Client: The target is an acetyltransferase family protein from Burkholderia.

Target sequence: MLPHPCLAECDGRVAGYAYATPYRPRSAYRHTIEDSIYIDDAQRGRGIGSALLAALIARCEAGPWRQMIAVIADGGTGGSTSLHRAFGFEPAGTLKAVGFKHGRWIDTALLQRTLGDGARTQPASPAPAASR

Starting minibinder: MSKEEVVKKLGGFSPEEFKLFFKVFREEILKQFPDAEIEPVYGSSDSKVFPGAVDVMKVKKKNKDGSYTTIRIYLKPDESQ

Predicted starting complex, target first:
């Protein structure tokens, strides 16, 4: 079960939202989630991304997840990489030229942080397991 | 108040989950904004922006120019309750 989305309002307007999706649908990956953050362009630079990522991390720390992954596209994502690194994400790699957008090839940066105990303990027994 | 009503006002958390949520949220925010004022808000506002969502946190942070920004965090209650 995925956490509820986190929504942000500033000055009476939509400022952004953050949510988590499965890293992969197969049961072996059920303790790994990927975050997504959207910030309204007019609201950038006001700490909204920090508030949203803090909220999503805090929500997910109460859940069964052990790893959170950020998948960050190169085109316009300098702020997203800095934001995630500030919240304890560490670089996990770069996939070169895996996207194509606005006439150019785009790299994808991968960043990762632990949640809860990470890999130090076994996860609790899940609800009925899906096929692998 | 029923357990269901409390959970709705906590954005879908049990009281214990909300306490952990608040603790972690506050810790993470203060690392970034040491002077921030952080308050739990228990579903007290009607948001025209996010119908069906419940405000759960308010952050007032100081900007570099000395002004303040107030950010409200909302959660939608779990529909499957």

Consultant: Every structure and effect described here is a model's prediction, plausible but untested by experiment.

Client: Binder F33 touches target G47 and S50, K61 touches G47 and hydrogen-bonds to the R46 backbone, and T69 meets R46. What do F33→Y, K61→S and T69→I do to binding?

Consultant: They sharply impair predicted binding. Y33 hydrogen-bonds to target S50 but leaves G47, I69 adds C10, and S61 makes no lasting contact. Losing lysine's reach may contribute, though the swaps can't be separated.

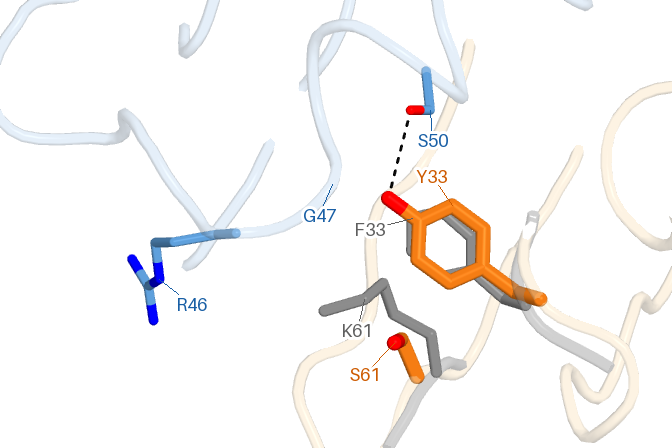
F33→Y and K61→S near target R46, G47 and S50, with old side chains gray, new ones orange and target residues blue. The close-ups each come from a single predicted structure, whose polar contacts are dashed; some don't hold up in repeat predictions, and the text doesn't count them.

Client: Binder F13 touches target R59, F50 covers L7, A8, E9 and V14, and R72 pairs backbones with E9. Tell me what F13→W, F50→M and R72→E do to affinity.

Consultant: They lower predicted affinity. W13 keeps target R59, but M50 reaches only P5 and L7, and E72, though still paired, puts a negative charge beside E9. Lost coverage and repulsion are both plausible causes.

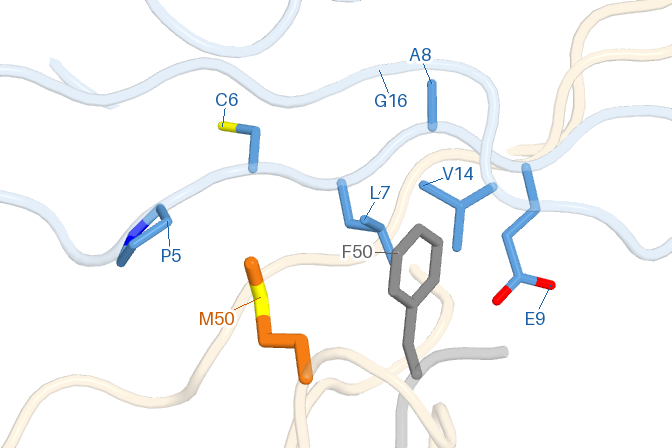
F50→M near target P5, L7, A8, E9 and V14.

Client: Binder V6 and K19 make no stable target contact, while V49 touches target R13 and V14. Would V6→A, K19→E and V49→L be worth keeping?

Consultant: Yes, predicted binding improves, and this candidate becomes the reference. A6 and E19 stay off the interface, while L49 adds target E9. Leucine's longer reach may help, but other contacts shift too, and no swap earns the credit alone.

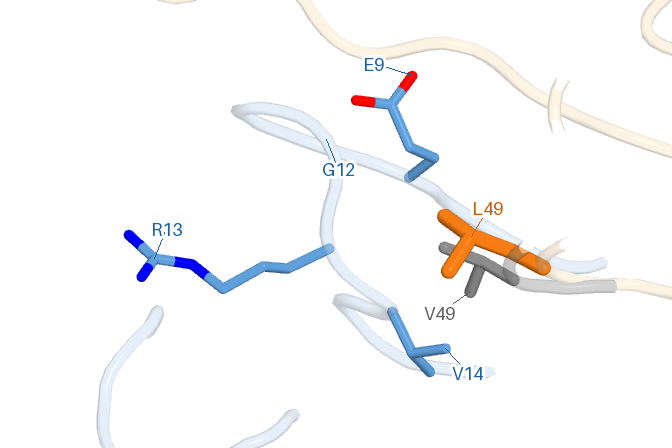
V49→L near target E9, R13 and V14.

Client: Binder Q32 touches target A86 and F87 and hydrogen-bonds to the A86 backbone. Should I expect Q32→M to leave binding intact, or change it?

Consultant: Expect it to stay intact. M32 gives up the hydrogen bond but touches both target residues, so a nonpolar chain of similar length seems sufficient. The reference keeps Q32.

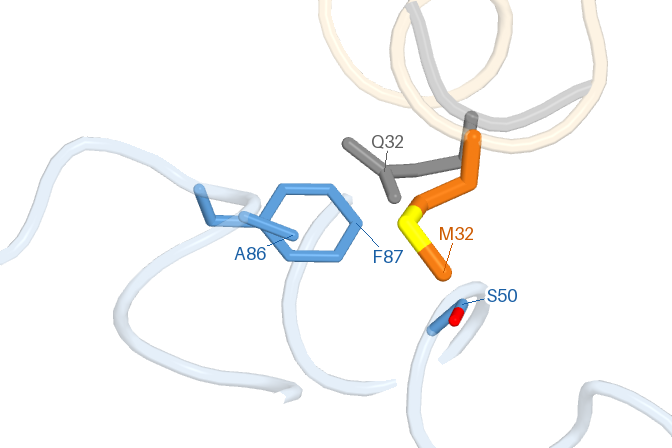
Q32→M near target S50, A86 and F87.

Client: Binder F21 lies on target A55, A58 and R59, F33 on G47 and S50, and Y74 pairs backbones with L7. Are F21→L, F33→H and Y74→K likely to strengthen binding?

Consultant: No, they are predicted to weaken it. L21 loses target A55, and H33 retains only a hydrogen bond to S50. K74 keeps the pairing and adds E9. Small helix residues leave room for broad rings, so replacing the phenylalanines may cost coverage.

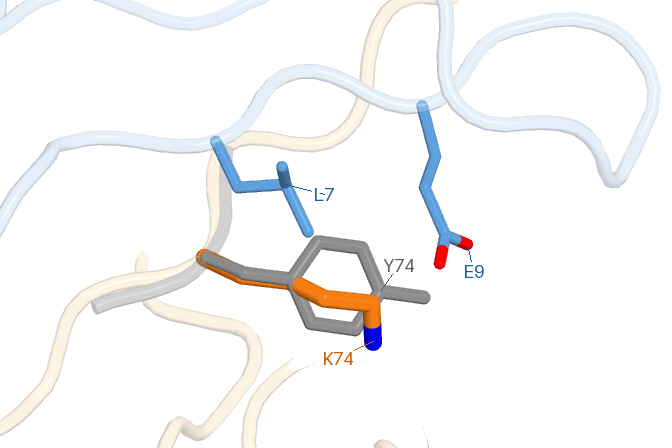
Y74→K near target L7 and E9.

Client: Binder L20 touches target A62, L49 meets E9, R13 and V14, and A53 grazes L7. What do L20→R, L49→Y and A53→R do to binding?

Consultant: They impair it in the model. Neither arginine settles on the target. Y49 hydrogen-bonds to target E9 and trades R13 for L7, while binder F50 loses A8 and V14. The larger ring may displace its neighbor, and uncovering target A62 could also matter.

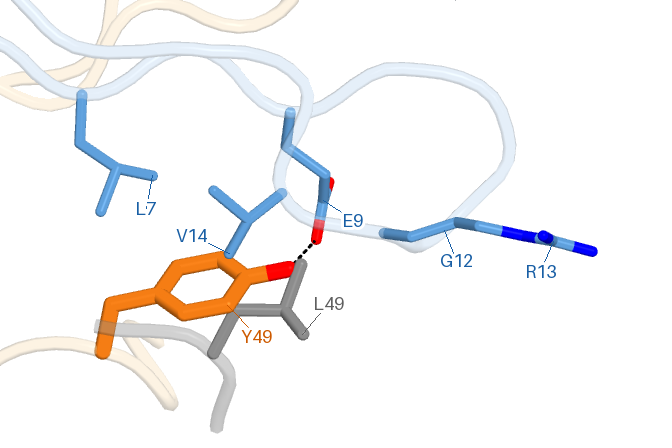
L49→Y near target L7, E9, R13 and V14.

Client: Binder F22, in the second helix, has no stable target contact. What does F22→L do to affinity?

Consultant: It raises predicted affinity, giving a new reference. L22 stays off the target too, but the backbones of binder L10 and G12 now hydrogen-bond to target H4 and R59, respectively, while binder L75 and K76 release R59. The effect looks indirect, perhaps through repacking within the binder.

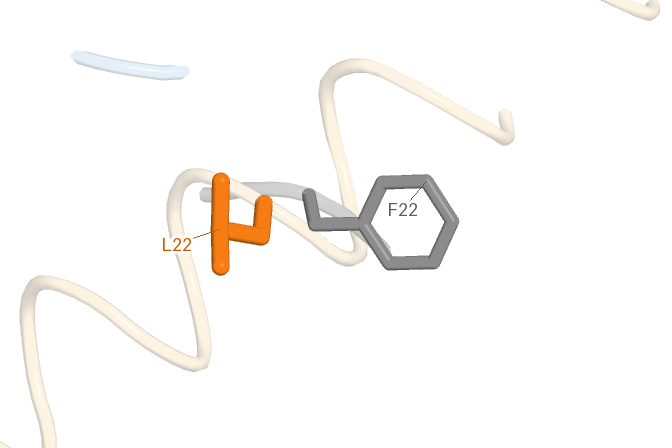
F22→L, with no target residue close enough to draw.

Client: Binder F13 touches target H4 and R59, F21 covers A55, A58 and R59, and F50 covers L7, A8, E9 and V14. Would F13→Y, F21→E and F50→W be worth adopting?

Consultant: No, predicted binding declines steeply. Y13 keeps its partners, but E21 loses target A55, and W50 shifts to P5, C6 and L7. A charge probably suits the alanine patch poorly, and tryptophan, like methionine, abandons most of F50's site.

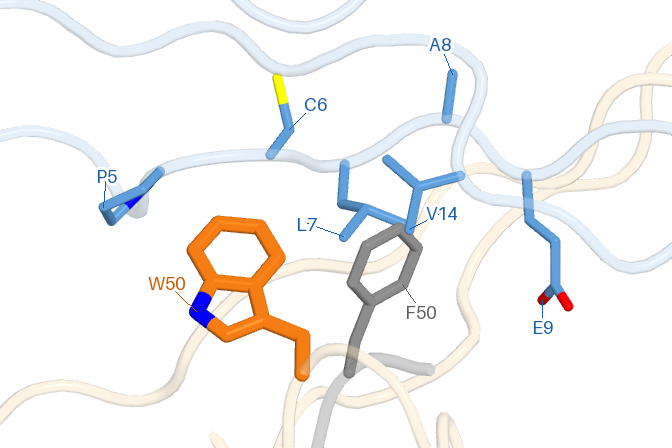
F50→W near target P5, C6, L7, A8, E9 and V14.

Client: Binder I71 sits against target G47, I48 and A51. Should I expect I71→L to change binding?

Consultant: No, it stays about level in the model, so I71 remains. L71 keeps target I48 and exchanges G47 and A51 for C10. This nonpolar spot apparently accepts either branching pattern.

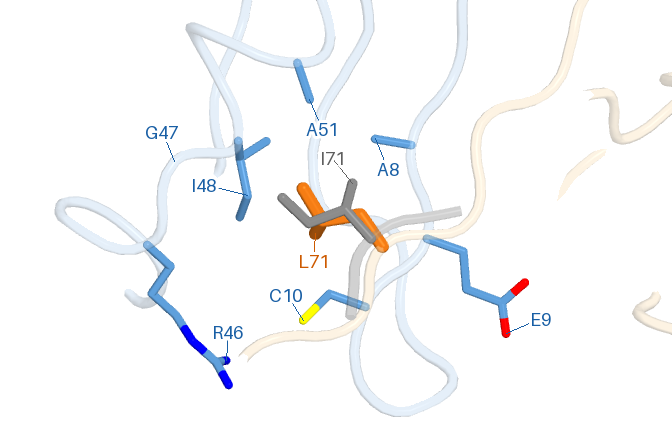
I71→L near target C10, G47, I48 and A51.

Client: Binder L10 touches target H4 and hydrogen-bonds to it through the backbone. Is L10→F likely to strengthen binding?

Consultant: No, it is predicted to weaken it greatly. F10 loses the target, and binder G12's bond to target R59 disappears. The ring may be too bulky to leave the end of the first helix in place.

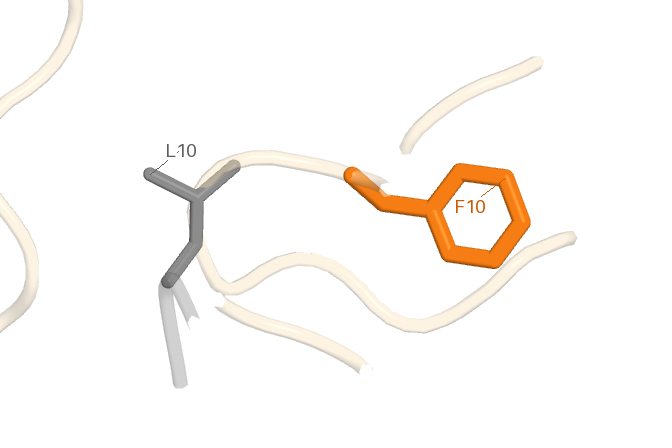
L10→F, with the old binder laid onto the new pose and no target residue close enough to draw.

Client: Binder K76 touches target P5 and forms a backbone hydrogen bond with it. What does K76→R do to binding?

Consultant: It leaves predicted binding essentially unchanged, and K76 stays. R76 makes the same contacts, as expected if the backbone does most of the work.

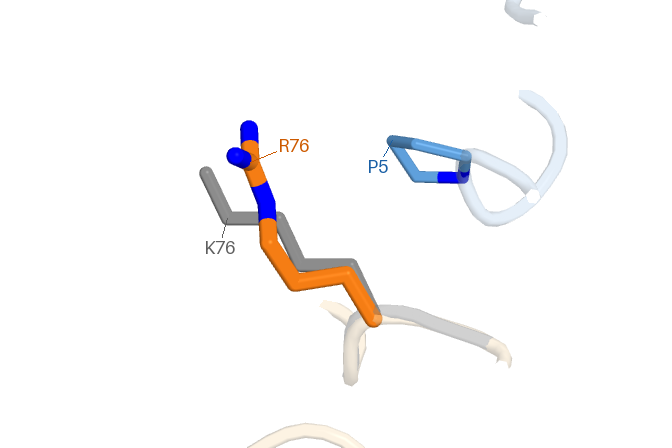
K76→R beside target P5.

Client: Binder F13 touches target H4 and R59, E28 meets A54 and F87 and salt-bridges to R113, and K76 bonds to P5. What do F13→W, E28→D and K76→M do to affinity?

Consultant: Predicted affinity hardly moves, so the reference stands. W13 keeps both partners, and M76 keeps target P5 and adds L7. The shorter D28 loses the salt bridge and only brushes the surface. That bridge may be dispensable, unless the other swaps compensate.

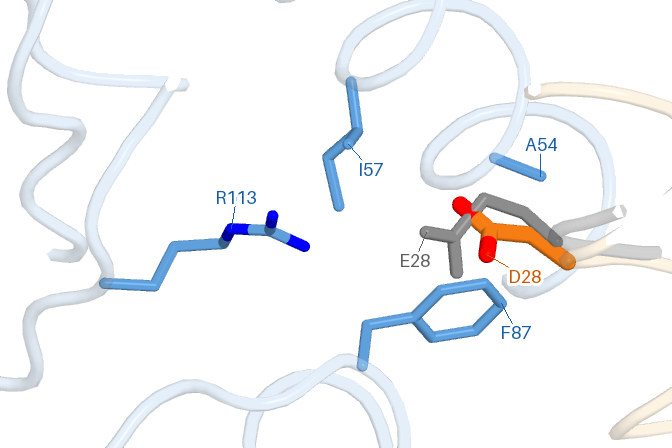
E28→D near target A54, I57, F87 and R113.

Client: Would F13→D, replacing that same binder ring against target H4 and R59, be worth keeping?

Consultant: No, predicted binding declines. D13 forms a salt bridge with target R59 but leaves H4, and binder G12 loses its bond to R59. A charge pair apparently can't replace a broad ring here.

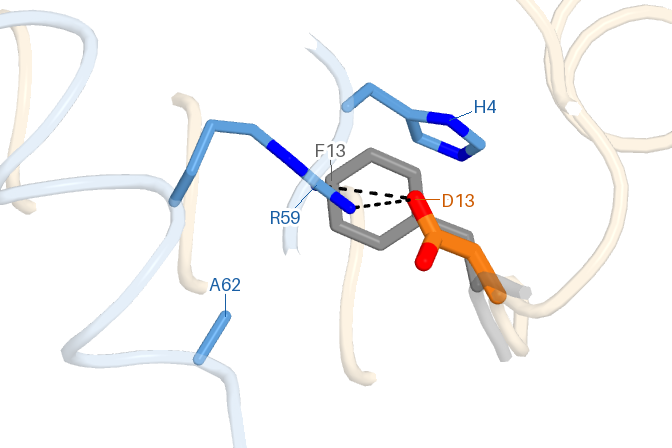
F13→D near target H4, R59 and A62.

Client: Binder V24 touches target A58 and E61, L75 touches H4 and C6, and P77 grazes H4. Should I expect V24→K, L75→K and P77→A to change binding?

Consultant: Yes, much for the worse in the prediction. K24 keeps its partners, but K75 leaves target C6 and brings positive charge near R59. A77's backbone bonds to target H4, while binder L10 and G11 let go of it. Repulsion and a rearranged H4 site may both contribute.

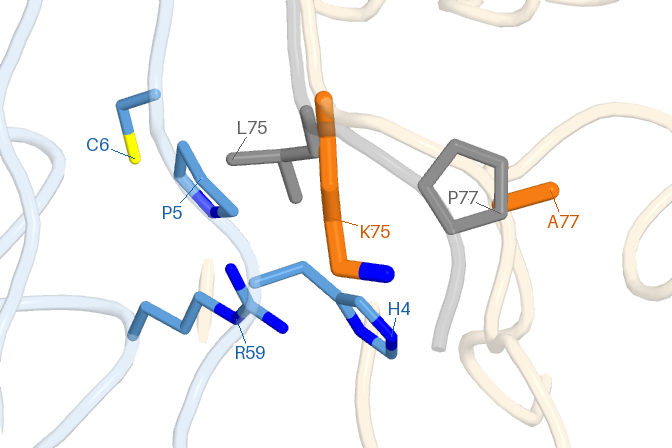
L75→K and P77→A near target H4, P5, C6 and R59.

Client: Binder F13 meets target H4 and R59, E17 touches A62, and L75 touches H4 and C6. Are F13→S, E17→K and L75→E likely to strengthen binding?

Consultant: No, predicted binding is far weaker. S13 and K17 lose the target. E75 keeps its partners and salt-bridges to target R59, yet the backbone bonds from binder L10, G11 and G12 vanish. Losing the F13 ring is a suspect, although both charges tried at 75 also accompany large declines.

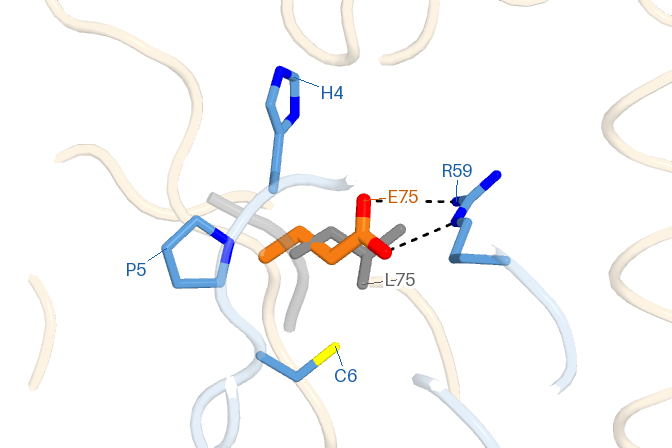
L75→E near target H4, P5, C6 and R59.

Client: Binder R72 lies against target E9 and pairs backbones with it. What does R72→Q do to binding?

Consultant: Predicted binding is about the same, so R72 stays. Q72 preserves the pairing, and binder Y74 gains a hydrogen bond to target E9. Positive charge seems optional, though the earlier glutamate candidate cautions against negative charge.

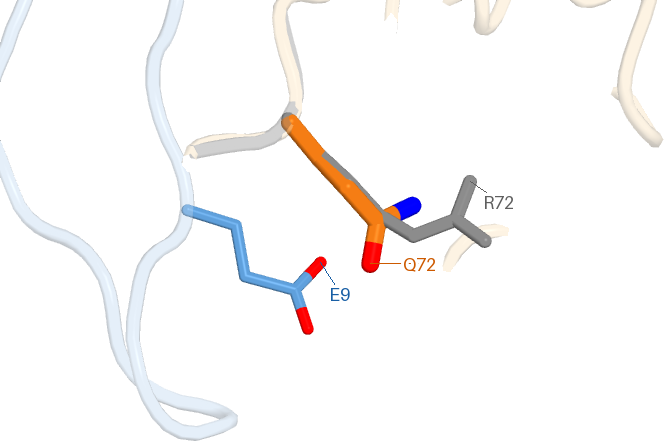
R72→Q beside target E9.

Client: Binder L10 holds target H4, L49 touches E9, R13 and V14, and K61 touches R46 and G47. What do L10→F, L49→W and K61→E do to affinity?

Consultant: They lower predicted affinity greatly. F10 again loses contact, W49 keeps only target V14 and adds L7, and E61 merely skims R46. L10→F causes a large drop alone, so this says little about the other two.

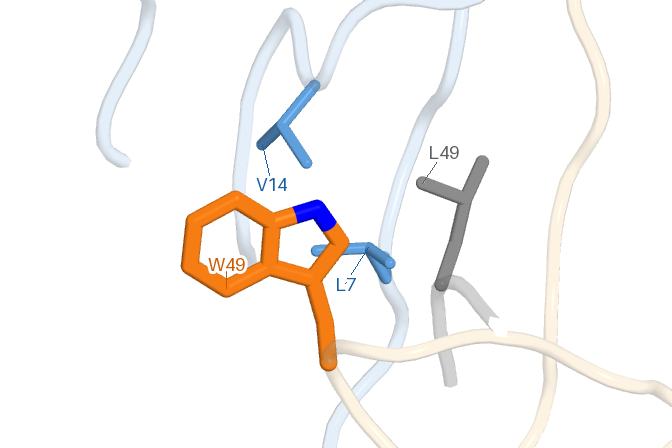
L49→W near target L7 and V14, with the old binder laid onto the new pose.

Client: Binder E17 touches target A62. Would E17→M be worth keeping?

Consultant: Not especially; predicted binding barely changes, and E17 stays. M17 also touches target A62, whose methyl group probably needs only some side-chain carbon against it.

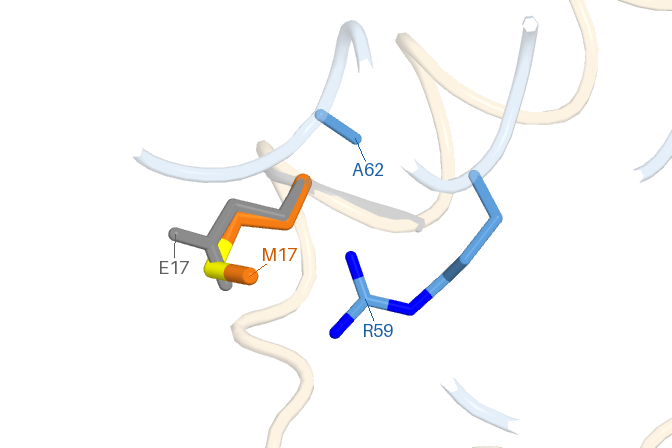
E17→M near target R59 and A62.

Client: Which design comes out best overall?

Consultant: The reference carrying V6→A, K19→E, F22→L and V49→L. Its predicted binding is far better than the start's, with a confidently modelled interface.

Final sequence: MSKEEAVKKLGGFSPEEFELFLKVFREEILKQFPDAEIEPVYGSSDSKLFPGAVDVMKVKKKNKDGSYTTIRIYLKPDESQ

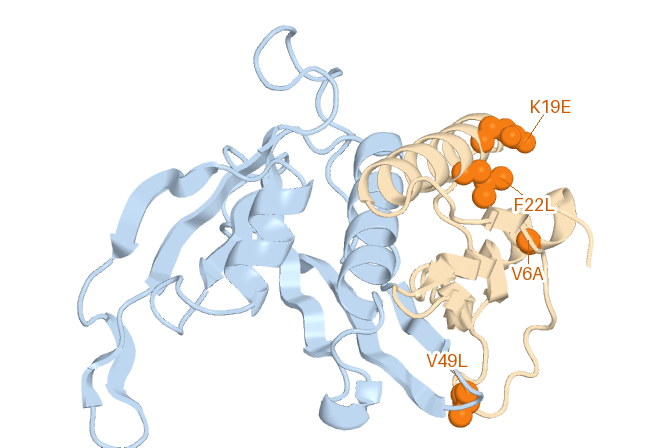
The whole final complex, with the target pale blue, the binder pale orange and side chains that differ from the start as orange spheres.

Client: So what does this target want from a binder?

Consultant: The predictions favor nonpolar cover for the target's alanine-rich helix, supplied by binder L20, F21, V24, F25, I29 and F33, with isoleucine or leucine at 71. They also favor backbone pairing from binder 72, 74 and 76 to target E9, L7 and P5, where side chains have some freedom. Alongside, binder L49 and F50 cover target E9 and V14, and K61 reaches R46 and G47.

Around target H4 and R59, they favor binder L10, an aromatic ring at 13 and probably leucine at 75. Leucine at 22 helps without touching the target, while binder 17 and 32 accept methionine.

The clearest things to avoid are phenylalanine at binder 10 and aspartate at 13. Combined swaps also cast doubt on charges at 21 and 75, glutamate at 72, large rings at 49, and replacing F33, F50 or K61. In these predictions, a new salt bridge or hydrogen bond is a poor trade for a well-fitted nonpolar side chain.